# Side-chain changes in a minibinder against a GST C-terminal domain-containing protein

The starting design was a 74-residue helical minibinder, seated against a mostly helical patch on a GST C-terminal domain-containing protein from Deuterostomia. All structures and outcomes here were computed, and none came from an experiment.

Target, possibly one domain of the full protein: MAEQRNEIRSLACFFNAGNVKVNINSETKLPCMQCNGTSVSGLMSICTYLATTAGKAELVGKDAKSRALVGQWLEYRVTEVDRCHGEKDDINVFKELNSYLSTRTYFVGQQFSLADLLLYYGLHTKVNGLTYEEKEKYLHLSRWFDHVQRLQNTRQHLTEVTFSLNRLYAGYIPH

Starting binder: MYSEKGVEILREYIEIALEINGKSVRRAFEEGRDAYIIRRYLNNEEVREELKKYLSKEQIIKLAKELVFSEEFQ

A model of the two together, with the target as the first chain:
Amino acid sequence: MAEQRNEIRSLACFFNAGNVKVNINSETKLPCMQCNGTSVSGLMSICTYLATTAGKAELVGKDAKSRALVGQWLEYRVTEVDRCHGEKDDINVFKELNSYLSTRTYFVGQQFSLADLLLYYGLHTKVNGLTYEEKEKYLHLSRWFDHVQRLQNTRQHLTEVTFSLNRLYAGYIPH
Amino acid sequence: MYSEKGVEILREYIEIALEINGKSVRRAFEEGRDAYIIRRYLNNEEVREELKKYLSKEQIIKLAKELVFSEEFQ
Repeated sequence: MAEQRNEIRSLACFFNAGNVKVNINSETKLPCMQCNGTSVSGLMSICTYLATTAGKAELVGKDAKSRALVGQWLEYRVTEVDRCHGEKDDINVFKELNSYLSTRTYFVGQQFSLADLLLYYGLHTKVNGLTYEEKEKYLHLSRWFDHVQRLQNTRQHLTEVTFSLNRLYAGYIPH
Repeated sequence: MYSEKGVEILREYIEIALEINGKSVRRAFEEGRDAYIIRRYLNNEEVREELKKYLSKEQIIKLAKELVFSEEFQ
């Protein structure tokens, strides 16, 4: 409940929407956001509203195929990431996403999209909990995560996740 | 039996769904949870509104199962 509300506020901040009010419908369990006198229910609808209002509708998908792909990644997040309840389920998610990202910079097409943002938020706790050896094992996922967290205004209040001992060696370069 | 245009649209959408959620889609169909698949993975409003021009709800479910388990998507 609180985590979902915080994520909606982070999304609003990412899209420069100002102050929003977020409630969770107790019956449907869907978030409801109030913004500028408009009420929008459901995470995908909220993101679409925020992106469109900010003049960044391309983040939802530039064409029908891209929008369908973004929608499928949202379903993956809800069903595979958010409902992951054990180490085995986490491992499967990490392996699948790492494999998917092996030839890709972003989850949909050649540009940052809502798929990246929503998966970044959904994976943050899980990736932050990985050991450095595990982060190196999931090299493509780690590269993608580190890239996304460094983009403008994505990380917000989230802790910066550190990757590999390379950060310890980055300031020490032999001559 | 099926509209050619309807098949074309649904096939493309199924391909996208299977690319990302194929394990879950196949498992749910195998478990007889057809309504769940429609509600969860074939719920894109833009695509559903276009499909309704060519296919009934029953045809969409039946054709989706046929496509998911066809040689093309194995």

Binder helix 1 supplied most of the interface. Its Y13, I16 and I20 lay along the target from K65 to Y76, while its E19, N21, K23 and S24 made polar contacts. On helix 2, R40 and Y41 met target E75 and T79, and on helix 3, E46 reached target A64 and R67. Each trial changed the best design so far, called the parent.

## Trial 1: E19D/R40E

Taken as a pair, E19D/R40E appeared to strongly disfavor predicted binding. Binder E19 had packed against and hydrogen-bonded to target Y100 while forming a salt bridge with target R104. Aspartate, one carbon shorter, held no lasting contact. Binder R40 had paired with target E75, so glutamate there turned attraction into likely repulsion. Binder Y41 also lost its hydrogen bond to target T79.

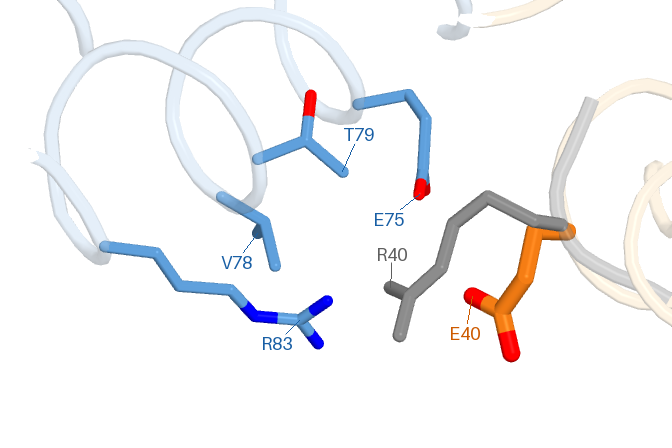
R40E beside target E75, V78, T79 and R83, with the old side chain gray, the new one orange and target residues blue. In every panel, a dashed line is a polar contact in that particular model; the text goes by what most predictions agree on, which may be fewer bonds.

## Trial 2: I20W/R40F

According to the prediction, I20W/R40F made the binder far worse at holding the target. Binder I20 had nestled among target L69, Q72, W73 and Y76, where tryptophan may have been too large. Phenylalanine could not replace the charge that binder R40 offered target E75. The variant had no reliable pose, so both explanations were inferences.

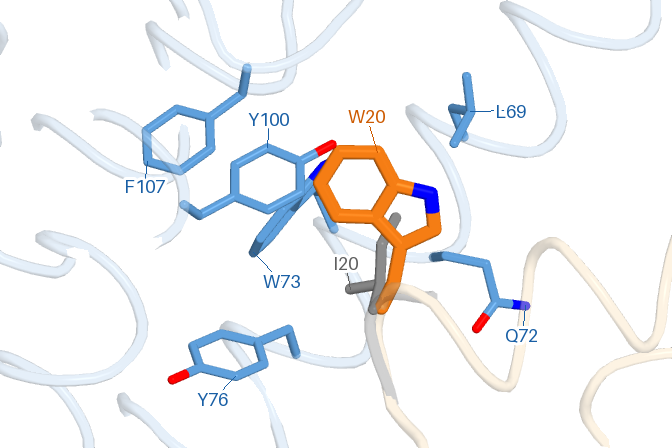
I20W overlaid on the parent's pose, with target L69, Q72, W73, Y76, Y100 and F107.

## Trial 3: I20L/N21H

With the parent as the baseline, I20L/N21H sharply lowered predicted affinity. Binder N21 had hydrogen-bonded to both the backbone and side chain of target Q72, a geometry that a histidine ring would struggle to copy. Leucine kept the volume of binder I20 but moved its branch point outward. No dependable placement emerged to show which mattered.

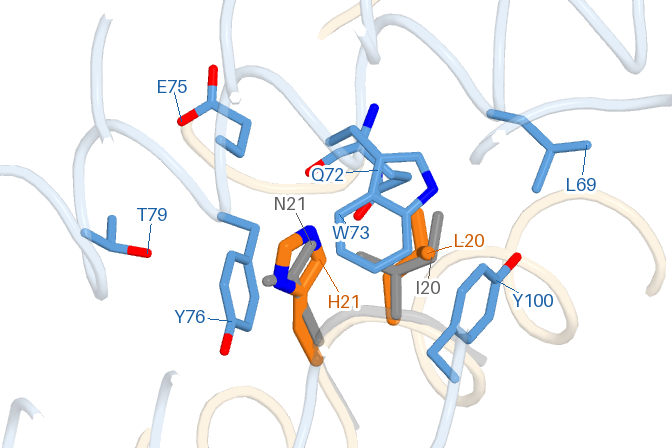
I20L/N21H overlaid on the parent's pose, with target residues including L69, Q72, W73 and Y76.

## Trial 4: S24F/E46W

S24F/E46W appeared to severely impair modelled binding. Binder position 24 traded a hydrogen bond with target E80 for packing against target T79. Binder W46 lay against target R67, but without the glutamate's salt bridge. Elsewhere, binder I16 gained contact with target Q72, and binder E19 lost its hydrogen bond to target Y100. The new packing apparently could not repay the polar losses.

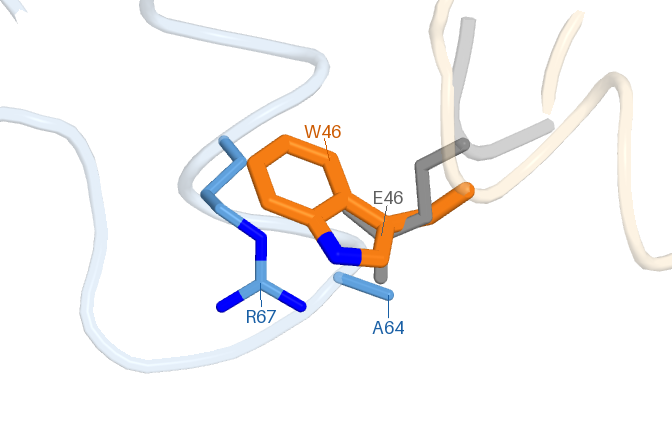
E46W beside target A64 and R67.

## Trial 5: R40K/E46Y

Together, R40K/E46Y was predicted to disfavor binding heavily. Lysine kept the positive charge facing target E75 but lacked arginine's reach and broad hydrogen-bonding group. Tyrosine removed the acid that had paired with target R67. Both salt bridges may have suffered, though the pose was too uncertain to tell.

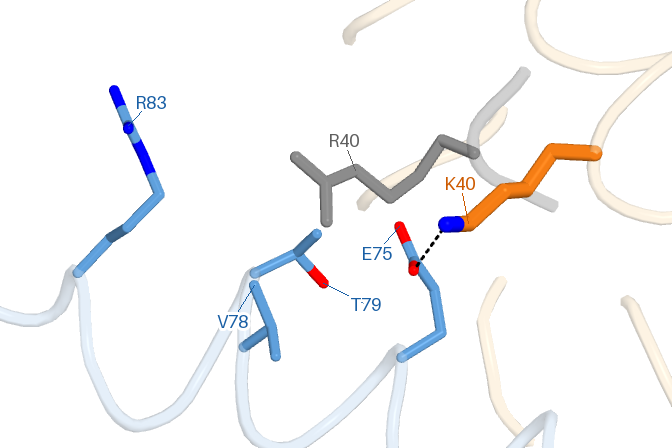
R40K beside target E75, V78, T79 and R83.

## Trial 6: I20S/S24T

The prediction had I20S/S24T holding the target far less well, with no settled pose. Serine probably left the largely nonpolar pocket around binder position 20 underfilled. Threonine kept a hydroxyl for target E80 and looked the milder change, but its effect was not isolated.

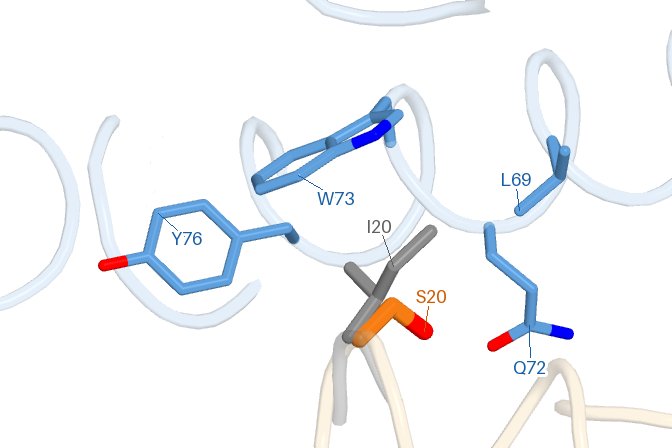
I20S overlaid on the parent's pose, with target L69, Q72, W73 and Y76.

## Trial 7: I16L/E19F

Relative to the parent, I16L/E19F greatly reduced computed affinity. Binder I16 had rested on target K65, A68 and L69, a surface that leucine's different shape may have fitted poorly. Phenylalanine could supply neither the hydrogen bond to target Y100 nor the salt bridge to target R104. The new contacts could not be established.

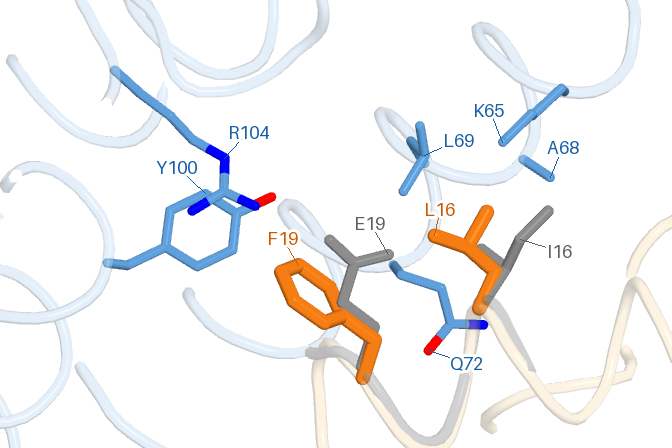
I16L/E19F overlaid on the parent's pose, with target K65, A68, L69, Q72, Y100 and R104.

## Trial 8: I16T/E19D

I16T/E19D appeared to badly impair predicted binding. Threonine kept isoleucine's branching but offered less nonpolar surface to target A68 and L69. Aspartate probably fell short of target Y100 and R104, as in trial 1, although there was no trustworthy pose to check.

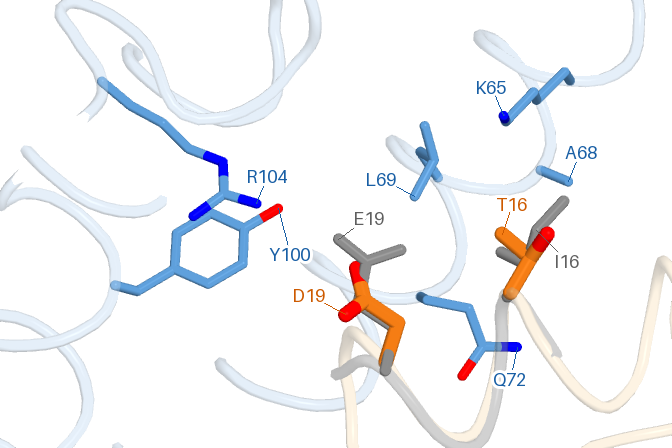
I16T/E19D overlaid on the parent's pose, with target K65, A68, L69, Q72, Y100 and R104.

## Trial 9: Y41W/N44I

As a pair, Y41W/N44I appeared to disfavor modelled binding. Binder Y41 had lain against target E75 and hydrogen-bonded to target T79 and, through a backbone interaction, target Q72. Tryptophan, bulkier and lacking the hydroxyl, only grazed that glutamine. Binder E19 also lost its hydrogen bond to target Y100. Position 44, in a binder loop, hardly met the target before or after, making Y41W the likelier cause.

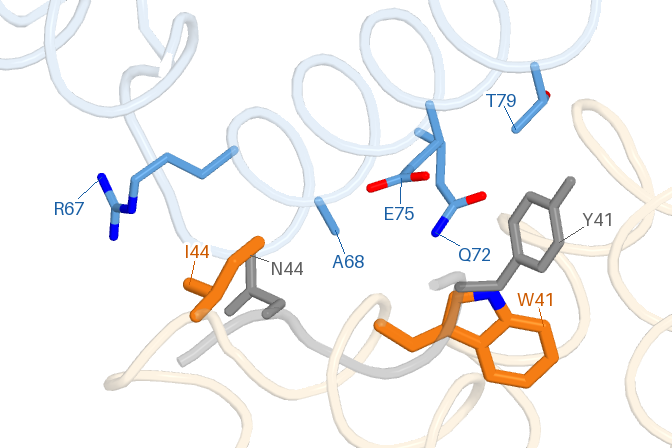
Y41W/N44I beside target R67, A68, Q72, E75 and T79.

## Trial 10: E19V/I20H

By the prediction, E19V/I20H left the binder with a much poorer hold. Valine removed the carboxylate that had served target Y100 and R104, while histidine brought a polar ring to the pocket by target L69 and W73. Either could explain why the binder found no convincing position.

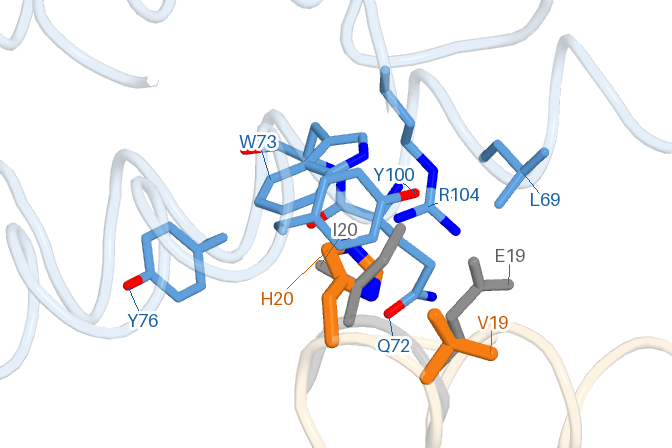
E19V/I20H overlaid on the parent's pose, with target L69, Q72, W73, Y76, Y100 and R104.

## Trial 11: I20E/S24R

Against the parent, I20E/S24R lowered predicted affinity steeply. Arginine at binder position 24 could in principle have paired with target E80, but no reliable pose supported that. Glutamate at position 20 would have had to shed water to enter a mostly nonpolar pocket, a plausible penalty.

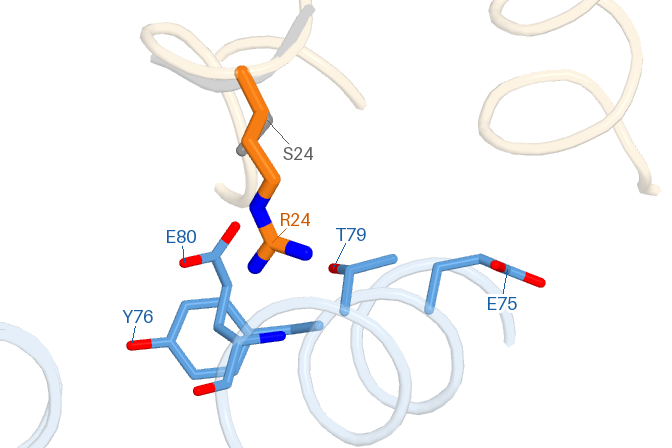
S24R overlaid on the parent's pose, with target E75, Y76, T79 and E80.

## Trial 12: I20V/R48L

I20V/R48L appeared to improve predicted binding, and both changes were carried forward. Binder V20 still packed against target Q72 and W73 but, in this model, no longer against target L69 or Y76. Valine kept isoleucine's nonpolar character and its branch next to the backbone, and may have fitted more easily. Position 48, on binder helix 3, made no persistent target contact in either form. The contacts did not explain the gain, and neither change could be credited alone.

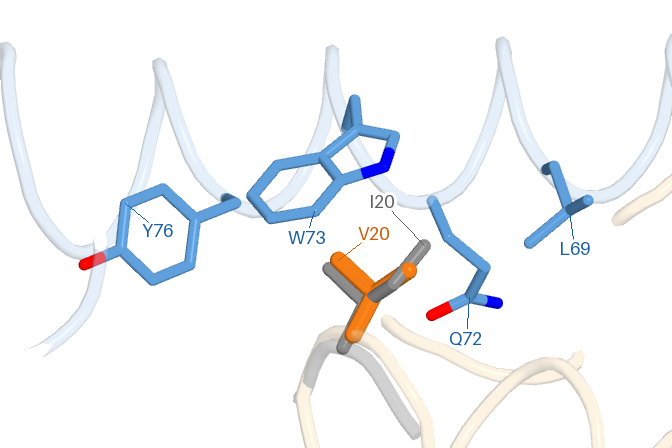
I20V beside target L69, Q72, W73 and Y76.

## Trial 13: K23P/N44H

Taken together, K23P/N44H strongly disfavored computed binding compared with the new parent. Proline erased the salt bridge from binder K23 to target E96 and, lacking a backbone NH, may also have distorted helix 1. Binder H44 only brushed target R67 and A68, as the asparagine had, so suspicion fell mainly on the proline.

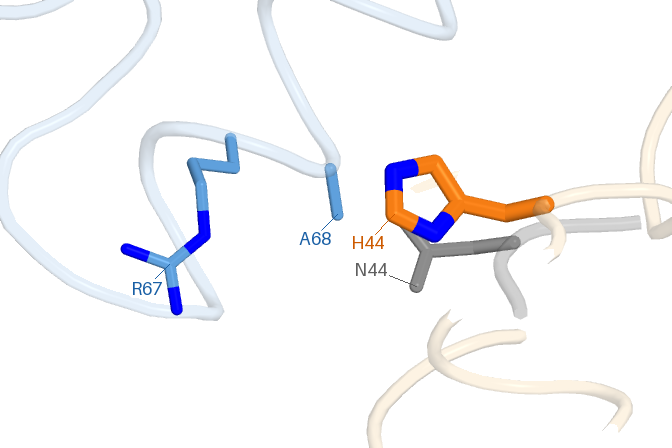
N44H beside target R67 and A68.

## Trial 14: A17V/I37V

According to the prediction, A17V/I37V made the binder better at holding the target, and this variant became the parent. On helix 1, A17 had scarcely reached target Q72, whereas valine's extra methyl groups packed against it. Position 37 on helix 2 had no stable target contact before or after. Binder E46 also regained contact with target A64. Filling space beside target Q72 was a plausible source of the gain, though I37V could have helped indirectly.

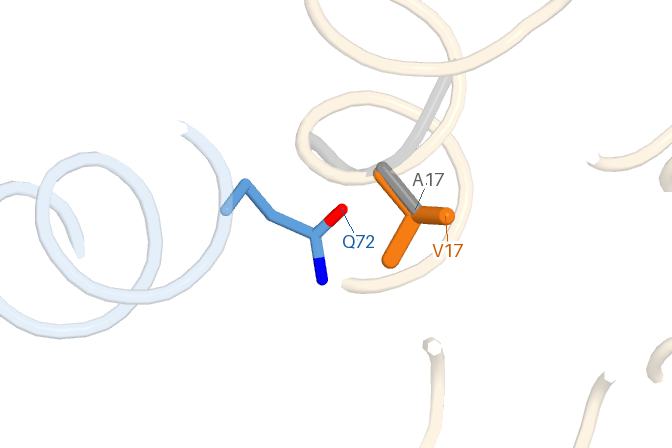
A17V beside target Q72.

## Trial 15: I16V/E19A

With that parent as the baseline, I16V/E19A greatly lowered expected affinity. Both changes trimmed helix 1. Valine offered less surface to target K65, A68 and L69, and alanine had no polar group for target Y100 or R104. The variant could not be placed with confidence.

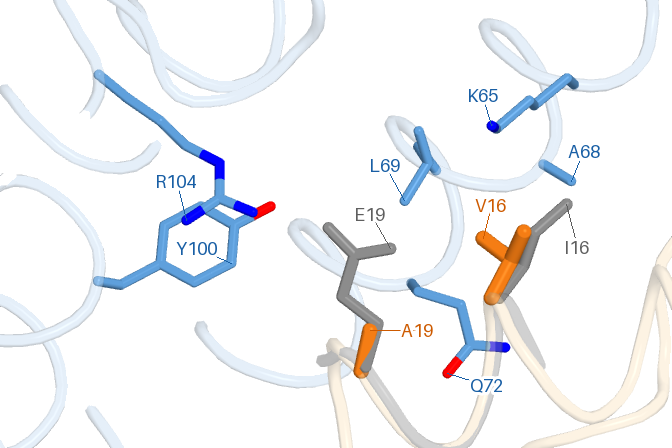
I16V/E19A overlaid on the parent's pose, with target K65, A68, L69, Q72, Y100 and R104.

## Trial 16: V20L/Y36H

V20L/Y36H appeared to impair modelled binding severely, leaving the pose unresolved. In this parent, binder V20 sat against target Q72, W73 and Y76, while Y36 on helix 2 only skimmed target T79. As in trial 3, leucine at position 20 accompanied a large loss, suggesting that shape mattered as well as hydrophobicity, although each trial included another change.

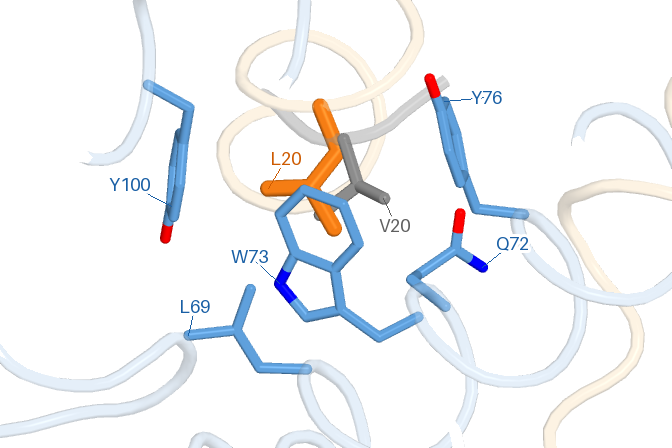
V20L beside target L69, Q72, W73, Y76 and Y100.

## Trial 17: V20W/K65R

In combination, V20W/K65R was predicted to disfavor binding strongly. The binder's own K65, on helix 4, had made no lasting target contact, and arginine preserved its charge. Crowding by tryptophan against target Q72, W73 and Y76 was therefore the likelier explanation, consistent with trial 2, but no firm pose confirmed it.

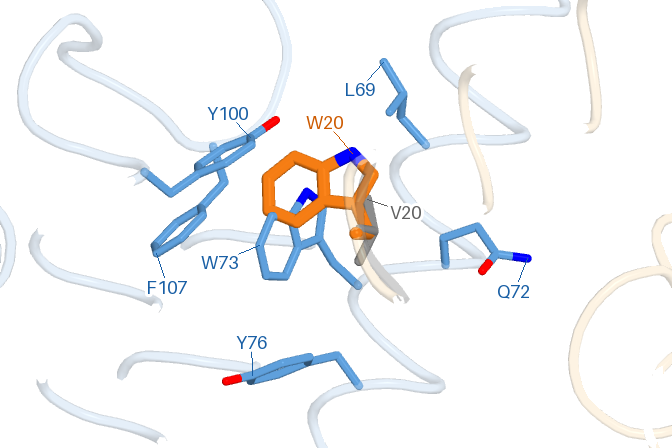
V20W overlaid on the parent's pose, with target L69, Q72, W73, Y76, Y100 and F107.

## Trial 18: S24T/E46F

In the prediction, S24T/E46F made the binder far worse at holding the target. Binder T24 kept the hydrogen bond to target E80, and binder Y41 recovered one to target T79. Binder F46, however, lost both the packing against target A64 and the salt bridge with target R67. That loss was the likelier cause, in line with the other aromatics at position 46 in trials 4 and 5.

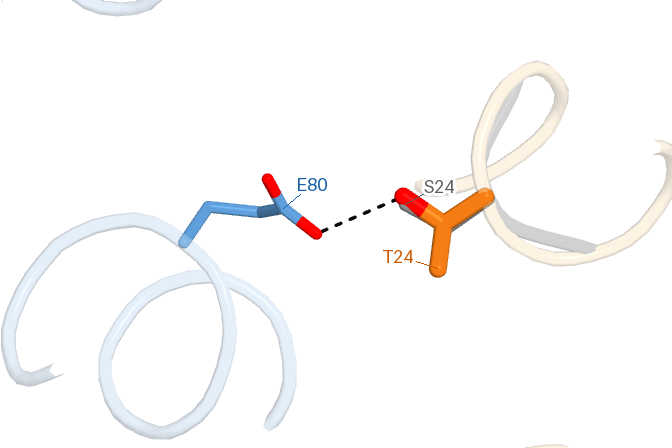
S24T beside target E80.

## The best design and what the target wants

The best design came from trial 14 and carried A17V/I20V/I37V/R48L. It was predicted to bind far better than the start, with a confidently modelled interface.

Final binder: MYSEKGVEILREYIEIVLEVNGKSVRRAFEEGRDAYVIRRYLNNEEVLEELKKYLSKEQIIKLAKELVFSEEFQ

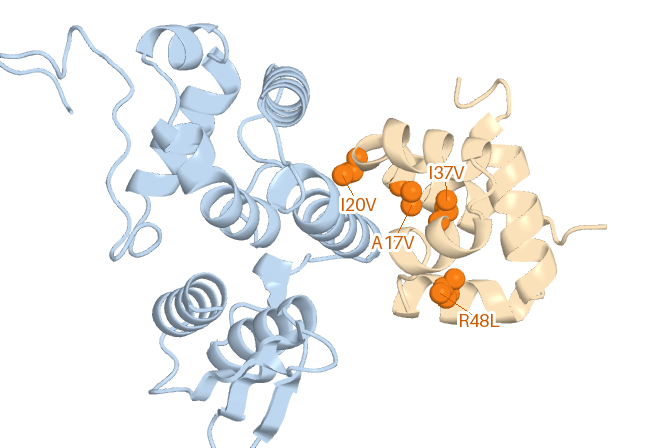
The whole final complex, with the target pale blue, the binder pale orange and side chains that differ from the start as orange spheres.

The predictions favored compact, nonpolar side chains branched next to the backbone along binder helix 1: I16 against target K65, A68 and L69, V17 against target Q72, and V20 against target Q72, W73 and Y76. Target Q72 was a hub, also taking hydrogen bonds from binder N21 and Y41.

Around that center, they favored polar partners with matching charge and enough reach. Binder E19 served target Y100 and R104, and binder K23, S24, R40 and E46 paired with target E96, E80, E75 and R67, respectively.

Because changes came in pairs, the rules for single positions remained inferences. The predictions argued against leucine, bulky rings or polar residues at binder position 20, against shortening or neutralizing E19, against proline in helix 1, and against trading salt bridges for aromatic bulk. They favored small adjustments to nonpolar packing that left the surrounding charge pairs in place.